# Mutational analysis of a minibinder against Thivi_0852

The surface that the binder covered on Thivi_0852, a bacterial UPF0225 protein, consisted mainly of β-strands, together with helical and loop residues. It presented aromatic and aliphatic side chains among charged and polar ones.

Target sequence: MTRQSSTACPCGSGQSYEACCGPFLAGATLPPTAESLMRSRYSAFVRNDVEYLRATWHPATCPRDLAPDASTRWIGLKILSTEAGGPNDGQGSVEFVARYKVQGRAHRLRERSRFVRDEGQWRYLDGELAV

Starting minibinder, 63 residues: QEELSEEELRRYARIMYRILTMFGGRKSYKIFVREYFEDHDKDISKEDRERIEALVKELIERQ

All structures were predicted, and each verdict on whether binding rose, fell or held steady came from computation rather than experiment. Each candidate was made from, and compared with, the best design up to that point, called the baseline. Mutations always refer to the binder.

## 1. G25L

G25, in a binder loop, only grazed target residues E111, G127 and L129. Its replacement by leucine was computed to be strongly favorable, and this candidate became the baseline.

L25 lay against the target's L109, E111, G127, E128 and L129, probably filling space that glycine had left empty and burying nonpolar strand surface. Elsewhere, binder R26 gained a salt bridge to target D65 and binder I31 met target L129, while binder F32 and H40 lost their packing against target L109 and R105, respectively.

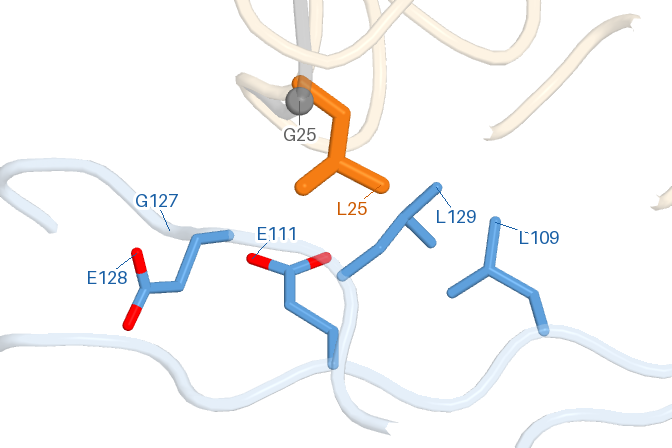
G25L is shown with the old side chain in gray, the new one in orange, and target L109, E111, G127, E128 and L129 in blue. Throughout, dashed lines are the polar contacts of just the one model drawn; a bond that most other predictions lack is treated as absent in the text.

## 2. F23P

In helix 1, F23 nestled among target F45, W74, F96 and L109, and its backbone hydrogen-bonded to target Y124. Proline here was computed to be highly unfavorable, so the baseline stood. The complex could not be modelled reliably. Proline removes the aromatic ring and constrains the backbone, and either effect could have been responsible.

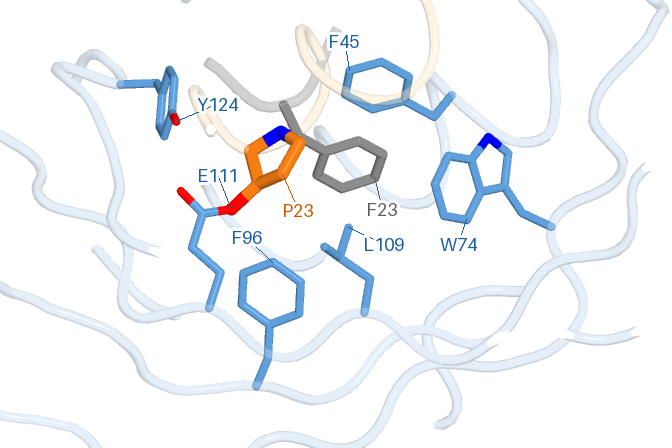
F23P is shown with target F45, W74, F96, L109 and Y124.

## 3. I15L

The next candidate placed leucine at I15, a helix 1 residue touching target S71 and V102. The computed effect was neutral, and isoleucine was retained. L15 kept only the V102 contact, while binder R18 gained a salt bridge to target D69. The site seemed to tolerate a differently branched side chain of equal size.

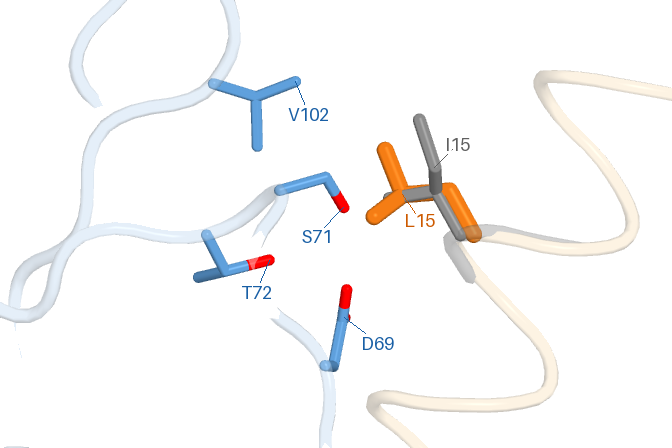
I15L appears beside target D69, S71, T72 and V102.

## 4. R11K, F23Y and L25R

Before mutation, R11 in helix 1 brushed target Q103, F23 occupied the target's aromatic cluster, and L25 covered the patch around target L109 and L129. Together, the three mutations were computed to be strongly unfavorable and were discarded.

No dependable binding geometry emerged. A hydroxyl in the aromatic cluster or a charge on the leucine patch could be costly to bury, but the individual effects could not be separated.

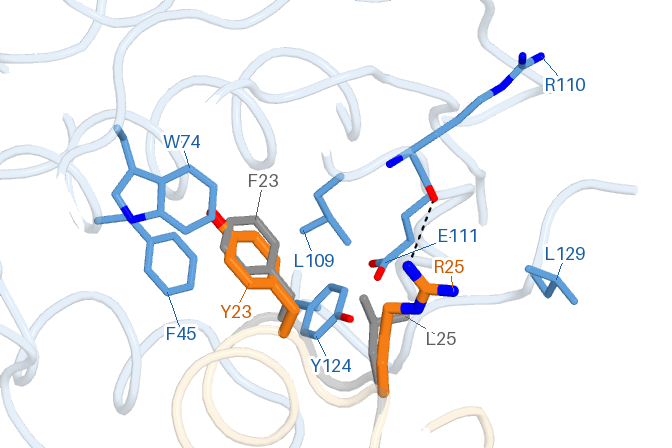
F23Y and L25R are drawn with target F45, W74, L109, E111, Y124 and L129.

## 5. D39Q

D39, in helix 2, had no persistent contact with the target. Glutamine in its place was computed to be neutral, leaving the baseline unchanged. Q39 rested against target R108 and hydrogen-bonded to its backbone, and binder H40 regained target R105. The new hydrogen bond may have done little more than replace bonds to water.

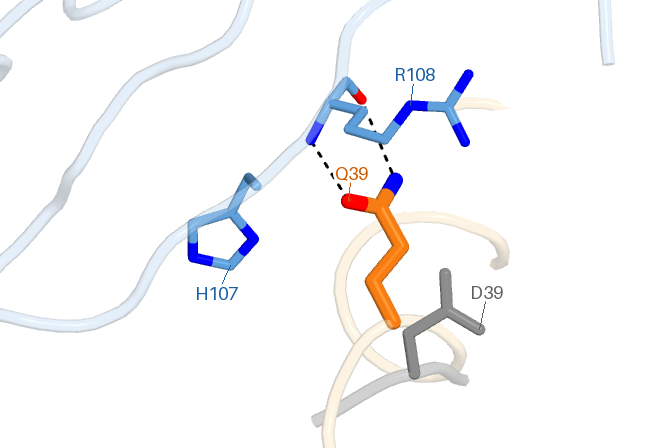
D39Q is shown near target H107 and R108.

## 6. I15V, R26Y and Q63H

In the baseline, I15 touched target S71 and V102. Two binder loop residues engaged target D65, R26 through a salt bridge and Q63 through packing. This set of mutations was computed to be unfavorable and was not kept.

V15 retained only target V102, Y26 merely skimmed target P63, and H63 scarcely reached target D65. Loss of the salt bridge was a plausible cause, although contact had thinned at all three positions.

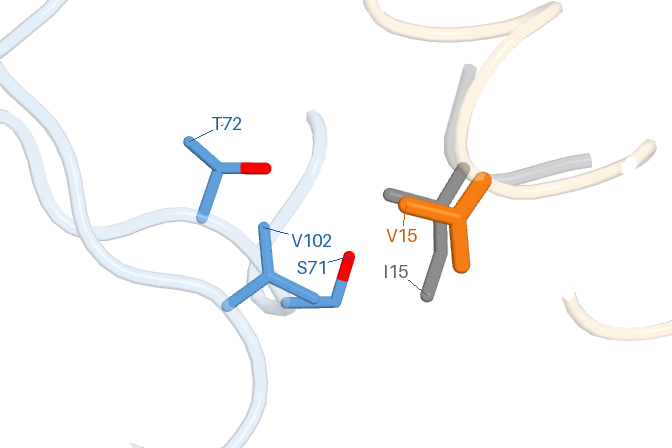
I15V appears with target S71, T72 and V102.

## 7. H40E

H40, in helix 2, lay against target A106 and H107 and hydrogen-bonded to the A106 backbone. The change to glutamate was computed to make no appreciable difference, and the baseline stayed. E40 contacted target R105 and H107, forming a salt bridge with the arginine. One polar interaction had apparently been traded for another of similar value.

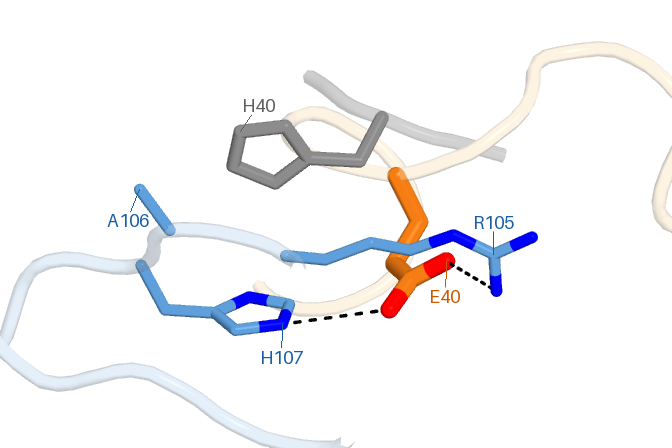
H40E is drawn beside target R105, A106 and H107.

## 8. Y36F, D39Q and H40E

All three mutations fell in helix 2, where Y36 leaned on target H107, D39 lacked a stable partner, and H40 met target A106 and H107. The combination was computed to be favorable, and all three entered the baseline.

F36 reached target V102 as well as H107, and Q39 hydrogen-bonded to the backbone of target R108. E40 lay along target R105 and H107, with a hydrogen bond to the latter. Because D39Q and H40E had each been neutral, a better nonpolar fit of the ring without its hydroxyl was a reasonable inference. Y36F was never tested alone, however, and the mutations may have acted jointly.

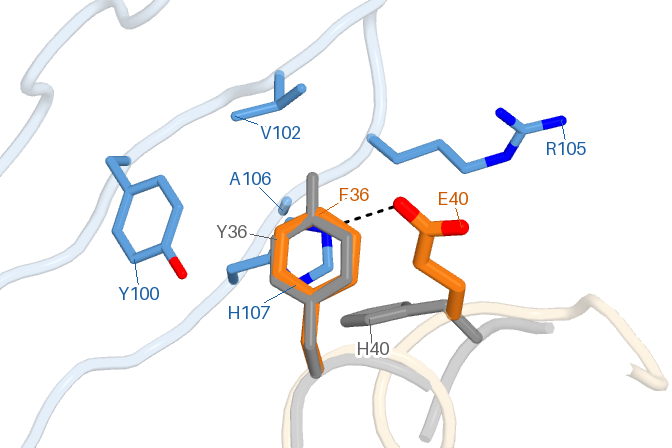
H40E and Y36F are shown with target Y100, V102, R105, A106 and H107.

## 9. E40Y

Tyrosine was tried in place of E40, which touched target R105 and hydrogen-bonded to target H107. The result was computed to be neutral, so glutamate remained. Y40 packed against both residues without that hydrogen bond, and binder Q39 lost its bond to target R108. Packing by the ring may have offset these losses.

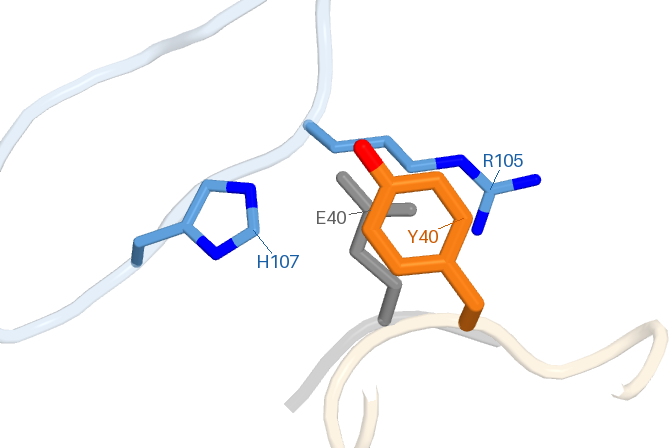
E40Y appears next to target R105 and H107.

## 10. Y12F

Y12, in helix 1, made only glancing contact with target Q103. Removing its hydroxyl was computed to be neither favorable nor unfavorable, and the mutation was set aside. F12 settled more fully against Q103, but a nonpolar ring presumably gained little from this polar neighbor.

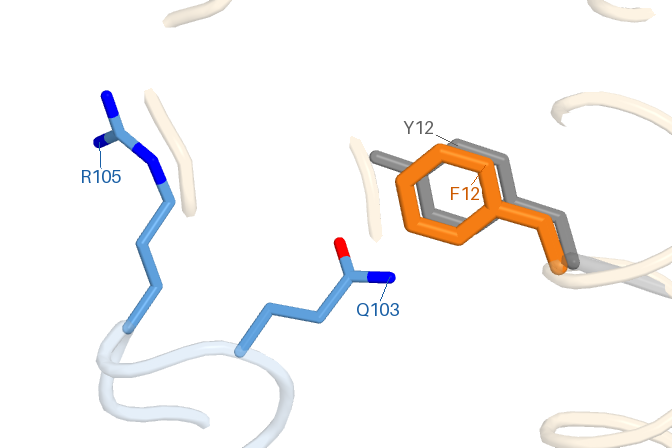
Y12F is shown with target Q103 and R105.

## 11. R18K

R18, in helix 1, rested against target D69. Lysine was computed to be an equivalent choice and was not adopted. It preserved both the contact and the positive charge beside the aspartate, which probably explained the similarity.

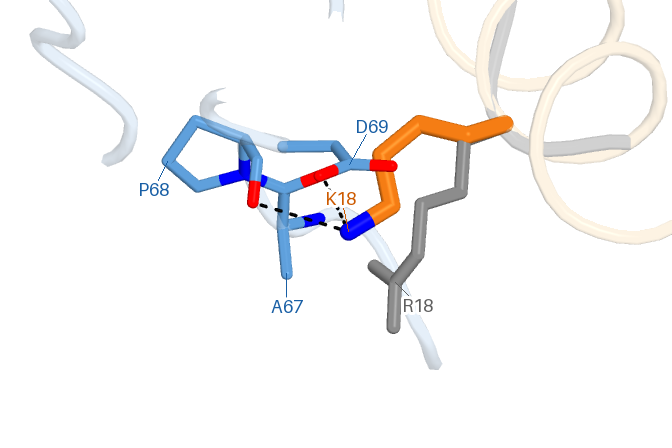
R18K is drawn with target A67, P68 and D69.

## 12. R11Q, L25F and E35Q

R11 had marginal contact with target Q103, L25 spanned target L109, E111 and G127 to L129, and E35 in helix 2 touched target V131. Mutating all three was computed to be unfavorable, and the baseline was kept.

Q11 remained marginal, while Q35 exchanged its packing for a hydrogen bond to the backbone of target A130. F25 lost target G127 and E128, suggesting that a flat ring fitted this patch less well than leucine, although its effect was not isolated.

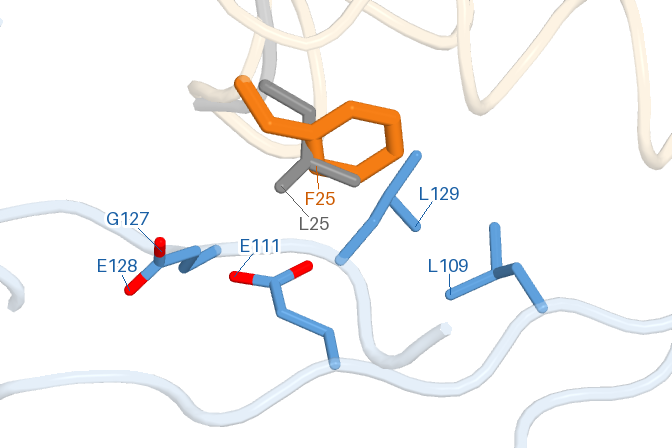
L25F appears among target L109, E111, G127, E128 and L129.

## 13. L25S

This candidate changed only L25, the loop residue covering the target's L109, E111 and G127 to L129. Serine was computed to be highly unfavorable, and leucine stayed.

S25 hydrogen-bonded to target E111 but packed only against L129. Binder I31 also lost target L129, while binder Q63 gained a hydrogen bond to the backbone of target R64. The new polar bonds apparently could not replace the lost packing. Like glycine, serine seemed to offer too little nonpolar surface.

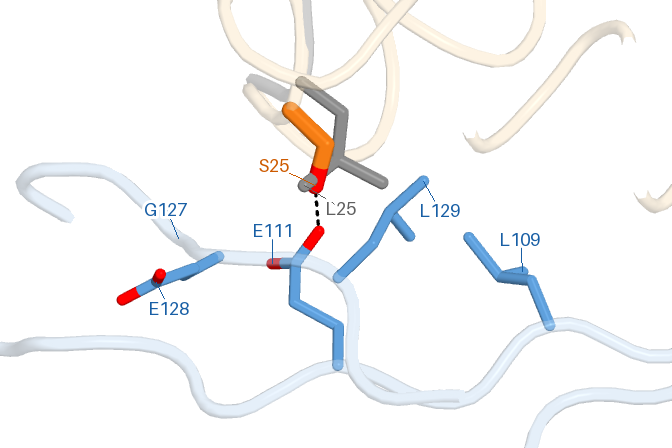
L25S is shown against target L109, E111, G127, E128 and L129.

## 14. M22G

M22, in helix 1, lay against target F45. Removal of its side chain was computed to be favorable, and M22G was carried forward.

G22 made only light contact with target R41, F45, W57 and L66, so the contacts did not readily explain the gain, especially as glycine usually destabilizes helices. Methionine may have crowded the site, with its removal letting the helix sit more comfortably.

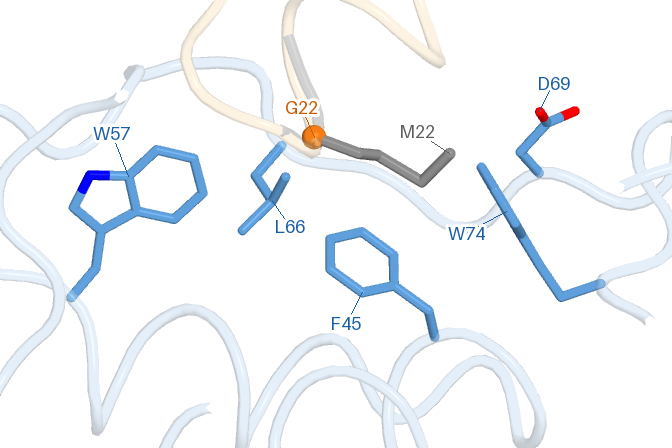
M22G is drawn with target F45, W57, L66, D69 and W74.

## 15. R18K

With G22 in the baseline, lysine was again substituted for R18, which still touched target D69. Once more the exchange was computed to be neutral, and arginine was retained. K18 kept the same contact, suggesting that either basic residue served even after the change one helical turn away.

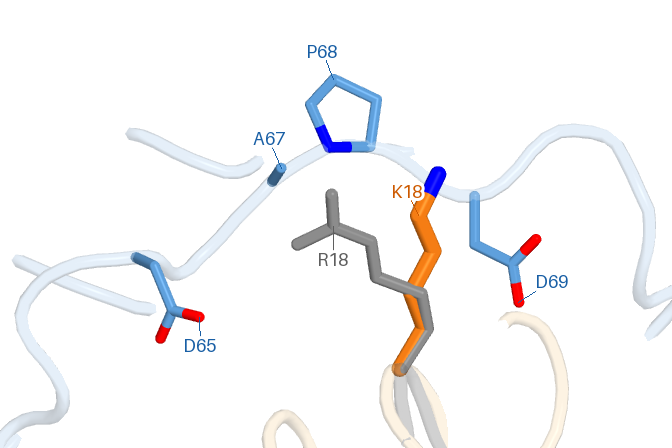
R18K appears beside target D65, A67, P68 and D69.

## 16. I31L

In helix 2, I31 sat against target L129. Its mutation to leucine had a neutral computed effect and was not carried forward. L31 reached target V131 in addition to L129, binder Y12 hydrogen-bonded to target R105, and binder F36 shifted from target V102 to Y100. These rearrangements appeared to bring no net benefit.

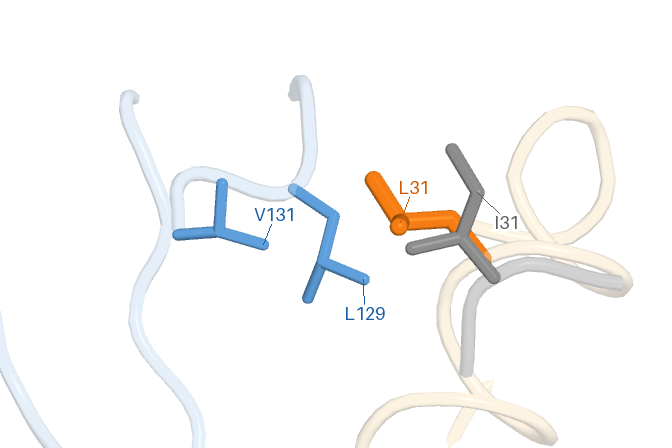
I31L is shown with target L129 and V131.

## 17. F36L

The ring of F36 bridged target V102 and H107. Leucine at this helix 2 position was computed to be unfavorable, so phenylalanine remained.

L36 held only H107. Binder Y12 gained target V102, Q103 and R105, but binder I15 lost target S71, and binder L25 lost target L109 and G127. The ring may therefore have helped to seat the wider interface as well as providing local packing.

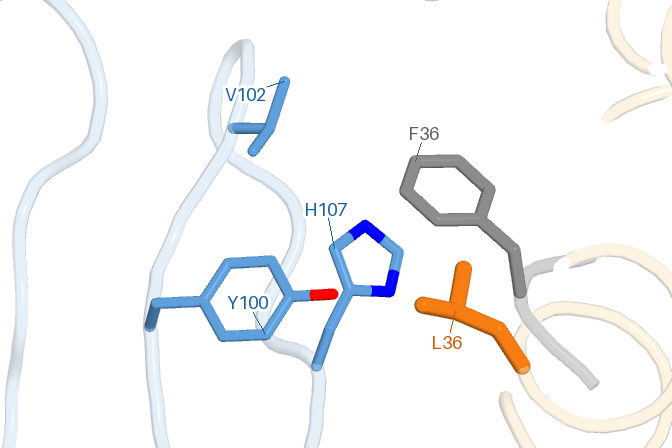
F36L is drawn beside target Y100, V102 and H107.

## 18. Y12Q

Y12, still only brushing target Q103, was changed to glutamine. This candidate was computed to be on a par with the baseline and did not replace it. Q12 formed a hydrogen bond to Q103, probably in competition with water. The similar results for tyrosine, phenylalanine and glutamine suggested a permissive position.

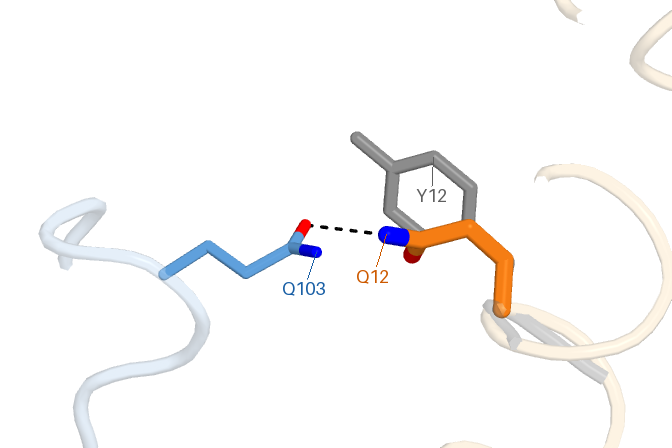
Y12Q appears with target Q103.

## 19. L25F, E35F and F36Q

Beforehand, L25 covered the patch around target L109 and L129, E35 just reached target V131, and F36 contacted target V102 and H107. The triple mutation was computed to be strongly unfavorable and was dropped.

F25 again lacked target G127 and E128, F35 lay against target V131, and Q36 hydrogen-bonded to target Y100 and the R108 backbone. Binder E8 and Y12 gained contacts, whereas binder I15, Q39 and E40 lost some. Poorer packing at positions 25 and 36 would fit the earlier results, but no single mutation could be blamed.

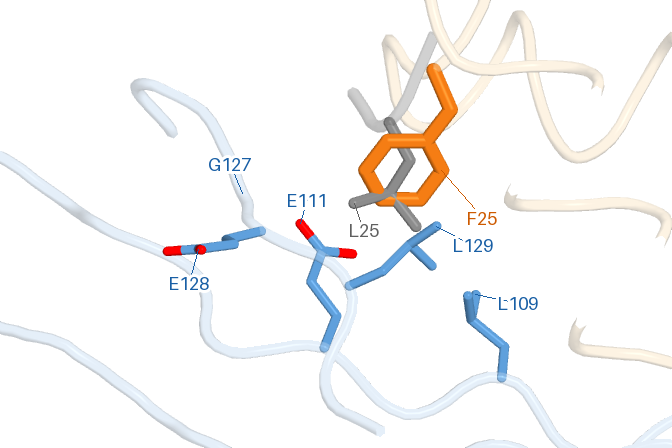
L25F is shown alongside target L109, E111, G127, E128 and L129.

## The resulting design and the target's preferences

The best design overall was candidate 14, which carried M22G, G25L, Y36F, D39Q and H40E. It was computed to be far more favorable than the starting binder, and its interface was predicted with confidence.

Final sequence: QEELSEEELRRYARIMYRILTGFGLRKSYKIFVREFFEQEDKDISKEDRERIEALVKELIERQ

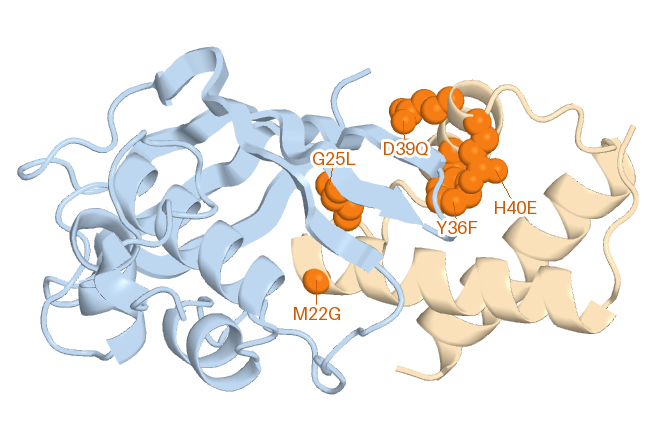
The final complex is shown with the target in pale blue, the binder in pale orange, and side chains that differ from the start as orange spheres.

The predictions favored a binder built around three nonpolar side chains. Leucine at position 25, covering the target strands at L109 and L129, had the clearest support. F23 occupied the target cluster of F45, W74, F96 and L109, although proline was its only replacement tested alone. At position 36, phenylalanine against target V102 and H107 was preferred to leucine. Beside these anchors, glycine was favored over methionine at position 22, facing target F45.

Around this core, binder I15 and I31 supplied aliphatic contacts that leucine could also provide, and position 18 accepted either arginine or lysine. Positions 12, 39 and 40 tolerated varied chemistry. The salt bridge from binder R26 to target D65 may be worth preserving, though it was never tested separately. Binder Y17, I19, T21, S28 and F32 also lined the interface but were never mutated.

The predictions argued against proline at position 23, glycine or serine at 25, and loss of the ring at 36. Tyrosine at 23 and arginine or phenylalanine at 25 were suspect, having appeared only in unfavorable combinations. Overall, predicted binding responded more to well-fitted nonpolar packing than to an added hydrogen bond or salt bridge.